# Mutating an antibody Fv against an Asp23/Gls24 family protein

The target was an Asp23/Gls24 family envelope stress response protein from Lachnospiraceae.

Target sequence: MNTNEAKNIGEIYIADEVVSAVAGLAALEVEGVKAVAGKPSENFNSKHAYKKVKVQVVGAFVYVDMSVDIKYGYSIPKVTRQIQEKVITALQNMIGLTCKEVNVRVVVAPDVV

Starting Fv, numbered sequentially along each chain: VH: DVQLQESGPSLVKPSQTLSLTCSVTGDSISRSSYSWIRKFPGNRLEYMGFVLGDIPIIYNPSLKSRISITRDTSKNQYYLDLNSVTTEDTATYYCANVFRLYWGQGTLVTVSA VL: DIVLTQSPATLSVTPGNSVSLSCRASQSINTNLHWYQQKSHESPRLLIKYASELASGIPSRFSGSGSGTDFTLSINSVETEDFGMYFCQQLHNFRMTFGGGTKLEIK

A model of the two together, with the target as the first chain:
């Protein structure tokens, strides 16, 4: 059931933009994460990239899809798992949404340096 | 390491505006999450608002008619203005990091004639 | 708002003994509860995050447990530097609330 319950968290109305931003900021807290965006074609160095993480809120649940750039020398599977954990925790804590999925797509662009 | 430092006047007269600054070093406030929190003389704690990256400020609803939080990313500072203060606003004011759960040293503000 | 009720308000203990402090939430918050110590004239010091995770630099005599609505901070073999105020904190729907605190004092 797709209702306003997922966006009505008490006295504060939370827009999808805020949900996206919290997910992106949480991902940026993970060691080894260089940048976060919604899709691979985005300018990862834009100051707005982190808040373009894709979210879909259905009732009390949320689906998250993001693209990340990971620093050289970090384990992709380990960093990806840490991102998923941090995002799930942040969305539960700050917004009260239960993540059903956190899809993380790693984008490596060594020539950009 | 990230450091938080609160600053501003220690004495404010009733009906005036209390204005404080949080200076952040070692991290960018446009890519991280911070808050204002105050502790009253009876050890009661109250959050005041959240600064989440560069998205709009989220306020404690109980203060919304009197509070303004702003930021200047070029100075890496965020600010608190509390209007129409009374002696009941006497408190120690803290800035704190939302995800990492660490606090500044705090600054005592006394509201007195 | 989610009310955090701490008990007891004051706890007197002889150094070397163990204590448990309670924090109860008015509704389920899963494990989204943090414990702080605050001594006079100091900023709060994070002890436990997410109910049971020991914060960096905190002695192992501190531990946390619980989920849902009932949470416990335990201190094994209390030391003289442990006396002070302890409070719990939660964040739900951008509504951060704090417990009223437990004062740990020498018996």
């Amino acid at each position: 059931m797709n209702t306003n319950e997922a966006k009505n968290i008490g006295e504060i109305y939370i827009a999808d933009e805020v949900v996206s931003a919290v997910a992106g900021l949480a991902a940026l807290e993970v060691e080894g994460v260089k940048a976060v965006a919604g899709k691979p074609s985005e300018n990862f160095n834009s100051k707005h990239a982190y808040k373009k993480v894709k979210v879909q809120v259905v009732g009390a649940f949320v689906y998250v899809d993001m693209s990340v750039d990971i620093k050289y020398g970090y384990s992709i599977p380990k960093v990806t798992r840490q991102i998923q954990e941090k995002v799930i925790t942040a969305l539960q804590n700050m917004i009260g949404l239960t993540c059903k999925e956190v899809n993380v797509r790693v984008v490596v662009a060594p020539d950009v340096v | 390491d990230v450091q938080l430092q609160e600053s501003g006047p220690s004495l404010v007269k009733p009906s005036q505006t209390l204005s404080l600054t949080c200076s952040v070093t070692g991290d960018s406030i446009s890519r991280s999450s911070y808050s204002w929190i105050r502790k009253f003389p009876g050890n009661r704690l109250e959050y005041m608002g959240f600064v989440l990256g560069d998205i709009p400020i989220i306020y404690n609803p109980s203060l919304k008619s009197r509070i303004s939080i702003t930021r200047d990313t070029s100075k890496n500072q965020y600010y608190l203005d509390l209007n129409s203060v009374t002696t009941e606003d006497t408190a120690t004011y803290y800035c704190a990091n939302v995800f990492r759960l660490y606090w500044g040293q705090g600054t005592l503000v006394t509201v007195s004639a | 708002d989610i009310v955090l009720t701490q008990s007891p308000a004051t706890l007197s203990v002889t150094p070397g003994n163990s204590v448990s402090l309670s924090c109860r939430a008015s509704q389920s918050i899963n494990t989204n509860l943090h414990w702080y110590q605050q001594k006079s004239h100091e900023s709060p010091r994070l002890l436990i995050k997410y109910a049971s995770e020991l914060a960096s630099g905190i002695p192992s005599r501190f531990s946390g447990s619980g989920s849902g609505t009932d949470f416990t901070l335990s201190i094994n073999s209390v030391e003289t530097e442990d006396f002070g105020m302890y409070f719990c904190q939660q964040l739900h729907n951008f509504r951060m609330t704090f417990g009223g605190g437990t004062k740990l004092e020498i018996k």

All structures and binding changes here were computed, and none was checked by measurement.

## The heavy-chain loops and CDR-L3

The first candidate was heavy-chain S32->R in CDR-H1, where serine grazed target L25 and E29. Predicted binding ended up about as before, so the starting design remained the template. Arginine formed a salt bridge with E29 and hydrogen-bonded to the target's L28 backbone, gains perhaps offset by immobilizing a flexible side chain.

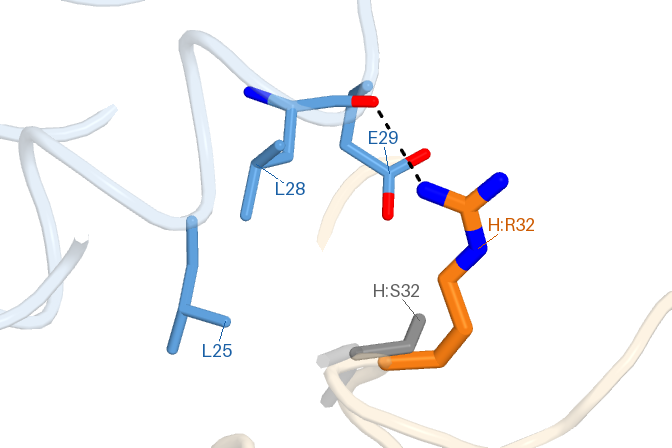
Heavy-chain S32->R near target L25, L28 and E29, with the old side chain gray, the new one orange and target residues blue. Throughout, dashed lines are the polar contacts of just the one model drawn; the text goes by what most predictions agree on, which may be fewer bonds.

Next came heavy-chain S30->D, L52->F and D54->F with light-chain N30->F. D54 had hydrogen-bonded to target Y50 and paired with K51, while the others made only glancing contacts. The predicted effect was a large reduction in binding, and no reliable pose emerged. Losing the aspartate's polar contacts was a plausible cause, though it was not isolated.

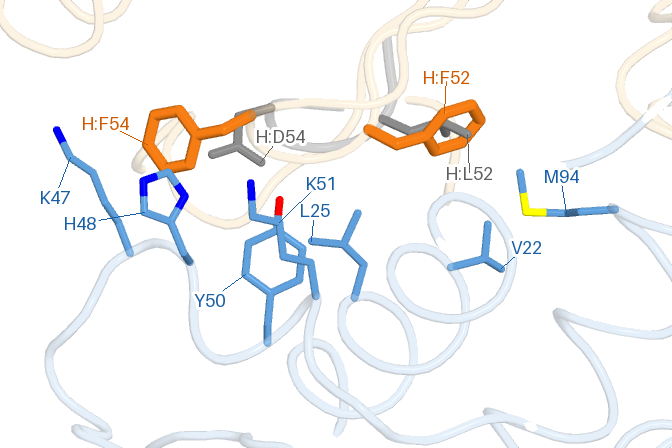
Heavy-chain D54->F and L52->F near target V22, L25, Y50 and K51.

Light-chain R95->L changed a CDR-L3 residue with no steady target contact. Severe impairment was predicted, with no dependable pose. The contacts did not explain this, although the arginine may have supported its loop.

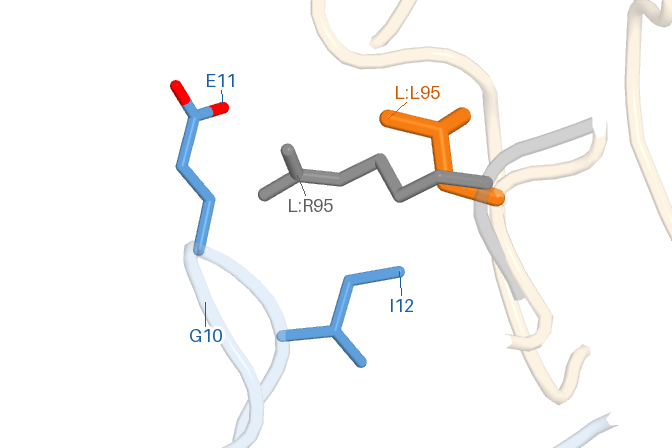
Light-chain R95->L overlaid on the template's pose, near target G10, E11 and I12.

## CDR-H3 and the target helix carrying E29

Heavy-chain F99->I replaced a ring resting against target L25, A26, E29 and M94. This variant was predicted to engage the target less strongly than the template. Isoleucine lost A26, suggesting it filled the space less fully, and heavy-chain D27 now lay near the like-charged E29.

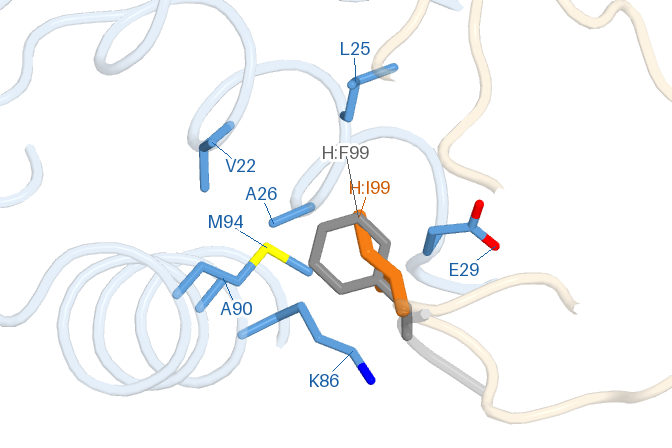
Heavy-chain F99->I among target L25, A26, E29 and M94.

Heavy-chain R100->Y replaced the arginine that formed a salt bridge with target E29. The modelled interface was far less stable, and the binder could not be placed with confidence. Neutral tyrosine presumably could not substitute for that charge pair.

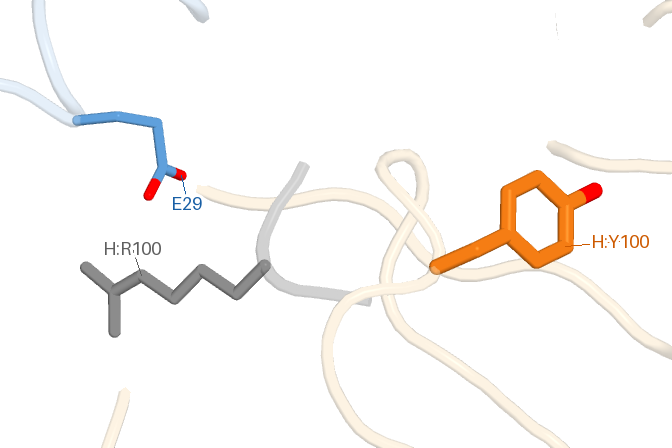
Heavy-chain R100->Y overlaid on the template's pose, beside target E29.

## CDR-H2 and the light-chain loops

Heavy-chain I55->M altered a CDR-H2 residue lying against target V18 and A21. On its own, it appeared to favor predicted binding, and it entered the template. Methionine kept both contacts and added E17, probably because its longer, unbranched chain reached farther along the helix. Heavy-chain R31 also gained a hydrogen bond to the target's K34 backbone, while heavy-chain D27 sat near E29.

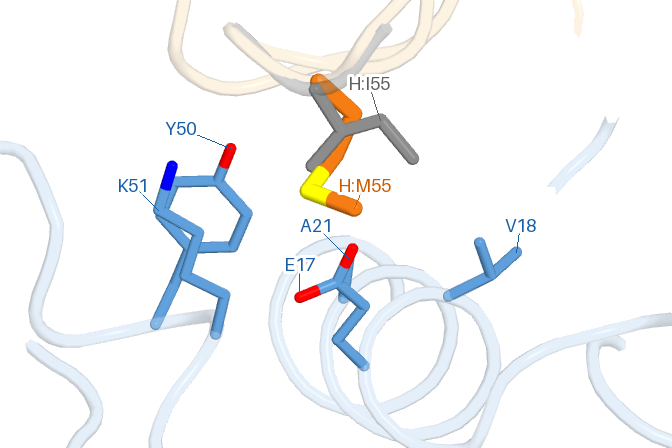
Heavy-chain I55->M against target E17, V18 and A21.

The next candidate combined heavy-chain S32->Q and L52->Q with light-chain N30->Q and Y50->F. In the template, S32 hydrogen-bonded to target E29, L52 covered V22 and L25, N30 brushed Q92, and Y50 leaned on T89. Predicted binding ended up much worse, without a credible pose. A polar glutamine on the hydrophobic V22/L25 patch was one possible cause.

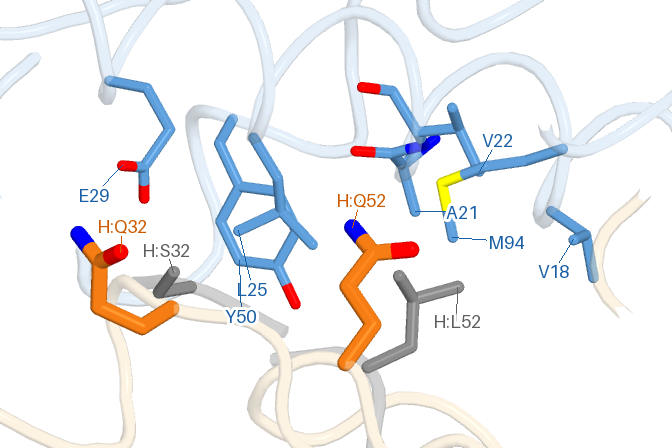
Heavy-chain L52->Q and S32->Q overlaid on the template's pose, near target V22, L25 and E29.

Heavy-chain S30->D was then joined by light-chain Y50->N, L91->I and F94->V. S30 had skimmed target L25 and Y50, while light-chain Y50 touched T89 and L91 touched M94. F94 had contacted target I14, V18, M94 and I95, with a backbone hydrogen bond to M94. The predicted effect was an improvement, and all four mutations were carried forward.

Light-chain N50 and N32 gained hydrogen bonds to target N93, and I91 still contacted M94. Light-chain V94 kept the backbone bond but lost the ring's packing. Heavy-chain F50 and L52 gained target M94 and A21 respectively, while R31 lost its bond to K34. The smaller side chains may have allowed a closer fit, but no single mutation could take the credit.

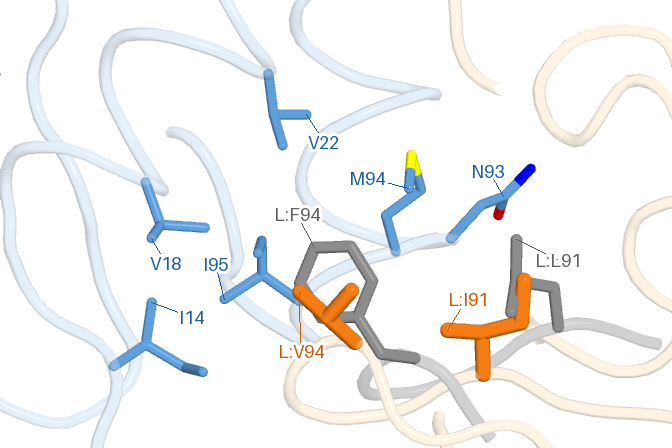
Light-chain F94->V and L91->I near target V18, N93, M94 and I95.

Heavy-chain S32->N, L52->K and G53->Y came with light-chain V94->Y. S32 had hydrogen-bonded to target E29, L52 covered A21, V22 and L25, G53 grazed L25 and Y50, and V94 bonded to the M94 backbone. Heavy impairment of binding was predicted, and no convincing pose remained. Burying lysine or crowding in two tyrosines could have been responsible.

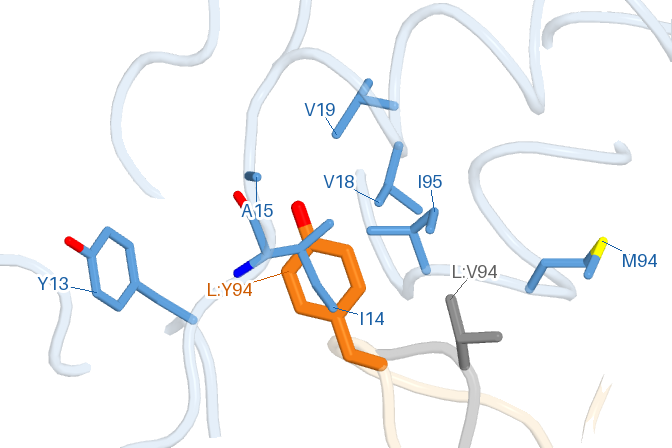
Light-chain V94->Y overlaid on the template's pose, near target I14, V18, M94 and I95.

## Around target M94 and E29

Heavy-chain F99->L replaced the ring, which by now touched target L25, A26, E29, A90 and M94. The variant engaged the target less strongly in the prediction. Leucine missed both alanines, suggesting that hydrophobicity was insufficient without the ring's reach.

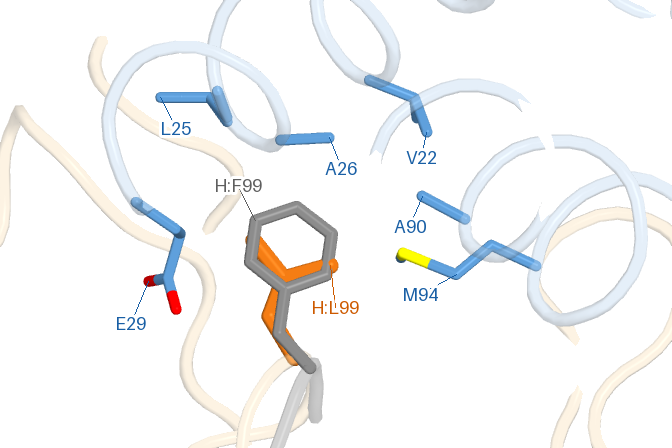
Heavy-chain F99->L among target L25, A26, E29, A90 and M94.

Light-chain I91->L restored the original residue where isoleucine contacted target M94. The modelled interface was plausibly less stable. Leucine touched both N93 and M94, but heavy-chain F99 lost target A26 and M94. Isoleucine's shape seemed to let that ring seat better in this template.

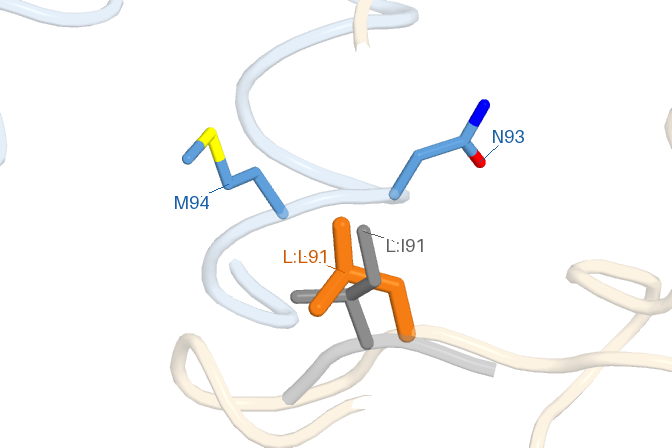
Light-chain I91->L beside target N93 and M94.

Heavy-chain D27->H replaced a CDR-H1 aspartate lying close to target E29. Taken alone, it appeared to favor computed binding, and it joined the template. Histidine only brushed E29, and light-chain R95 lost a contact with target I12, so the gain probably came from relieving repulsion between two acids.

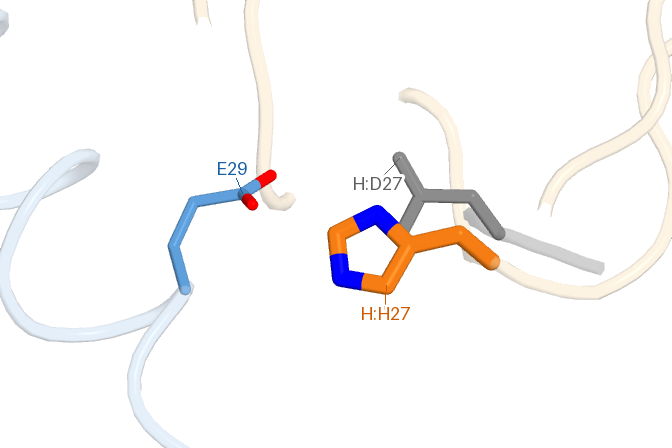
Heavy-chain D27->H beside target E29.

Heavy-chain F99->V put a small side chain where the ring spanned target L25, A26, E29, A90 and M94. Predicted binding ended up worse. Valine reached only E29, and heavy-chain L52 lost target V22 and L25, consistent with the ring also supporting neighboring contacts.

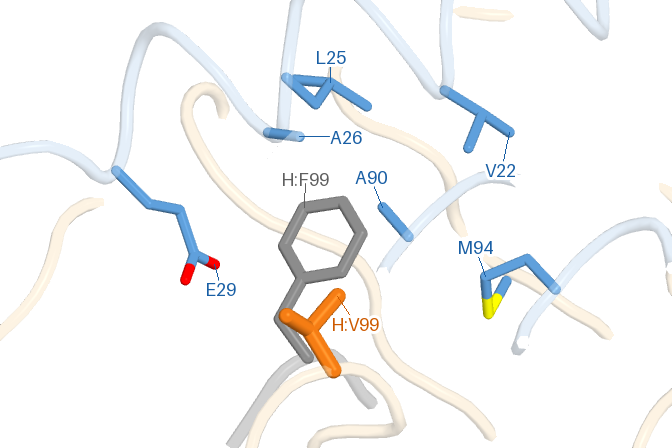
Heavy-chain F99->V among target L25, A26, E29, A90 and M94.

## Target N93 and the CDR-H3 salt bridge

Heavy-chain R100->E was combined with light-chain N30->R, N50->F and I91->S. R100 had paired with target E29, N30 grazed T98, N50 hydrogen-bonded to N93, and I91 rested on M94. The computed effect on binding was a steep reduction. Glutamate found target K86 but sat near the like-charged E29. Light-chain N50 and N32 no longer supplied hydrogen bonds to target N93, and serine left M94 for N93 and G96. The charge reversal and these losses could all have contributed.

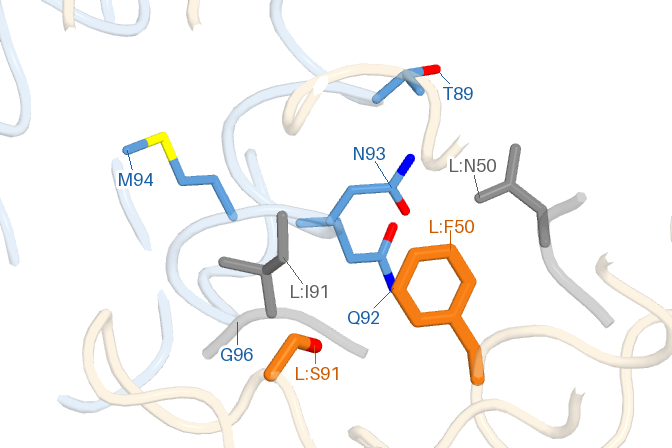
Light-chain I91->S and N50->F near target Q92, N93, M94 and G96.

Heavy-chain G53->L and R100->L came with light-chain I29->L and I91->T. G53 had skimmed target L25 and Y50, R100 paired with E29, I29 had no lasting contact, and I91 touched M94. Major impairment was predicted, with no trustworthy pose. Losing the salt bridge fitted the earlier R100 results, though the other mutations may have mattered too.

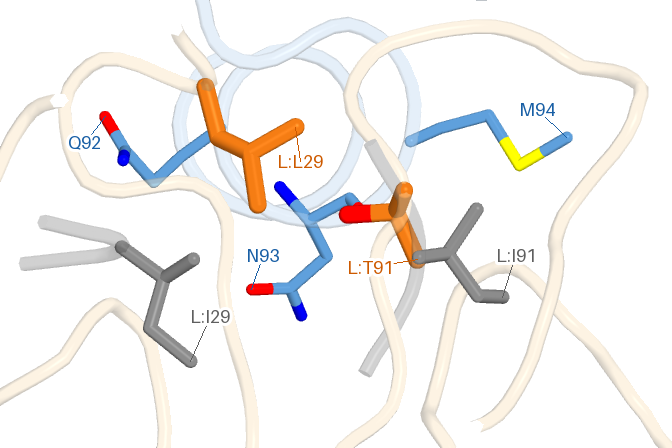
Light-chain I91->T and I29->L overlaid on the template's pose, near target Q92, N93 and M94.

Light-chain N32->E changed a CDR-L1 residue that lay against target N93 and hydrogen-bonded to its backbone. The variant was predicted to engage the target far less strongly. The pose shifted, glutamate landed on target G96, and CDR-L3 lost its backbone bonds to M94 and I95. Glutamate is longer and lacks asparagine's side-chain hydrogen-bond donor, which probably disrupted the fit.

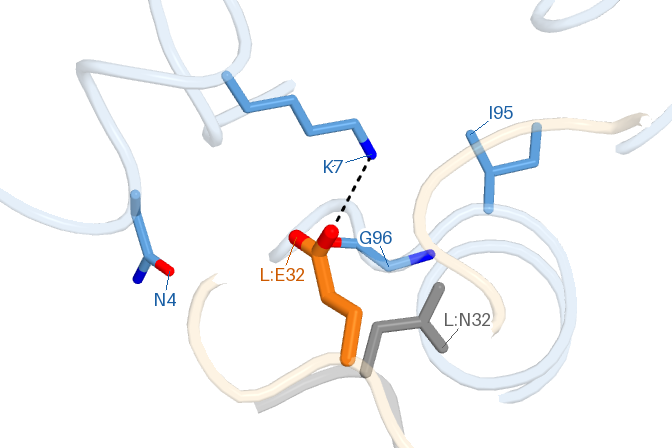
Light-chain N32->E near target I95 and G96, with the template overlaid on the new pose.

## The whole interface

The best design carried heavy-chain D27->H, S30->D and I55->M with light-chain Y50->N, L91->I and F94->V. It was predicted to bind far better than the starting Fv, with a confidently modelled interface.

Final sequence: VH: DVQLQESGPSLVKPSQTLSLTCSVTGHSIDRSSYSWIRKFPGNRLEYMGFVLGDMPIIYNPSLKSRISITRDTSKNQYYLDLNSVTTEDTATYYCANVFRLYWGQGTLVTVSA VL: DIVLTQSPATLSVTPGNSVSLSCRASQSINTNLHWYQQKSHESPRLLIKNASELASGIPSRFSGSGSGTDFTLSINSVETEDFGMYFCQQIHNVRMTFGGGTKLEIK

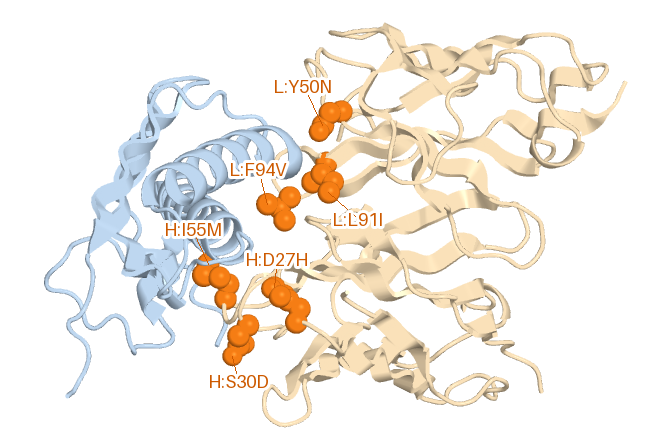
The final complex, with the target pale blue, the binder pale orange and mutated side chains as orange spheres.

The predictions favored hydrophobic coverage of the target's helices. Heavy-chain F99 bridged target L25, A26, A90 and M94, and every smaller replacement tried did worse. Heavy-chain M55 suited target E17, V18 and A21, while light-chain I91 suited M94. Heavy-chain L52 covered target V22 and L25, though it was only mutated in combinations.

Around that core, the predictions favored heavy-chain R100 opposite target E29 and no acid at heavy-chain position 27. They also favored a short amide at light-chain N32 against target N93. The best design additionally had light-chain N50 bonded to target N93, heavy-chain D54 bonded to target H48, Y50 and K51, and CDR-L3 paired with the target's M94 and I95 backbone. The changes to avoid, by these predictions, were shrinking heavy-chain F99, removing the charge of heavy-chain R100, putting glutamate at light-chain N32, and swapping light-chain R95 for leucine, however idle that arginine looked.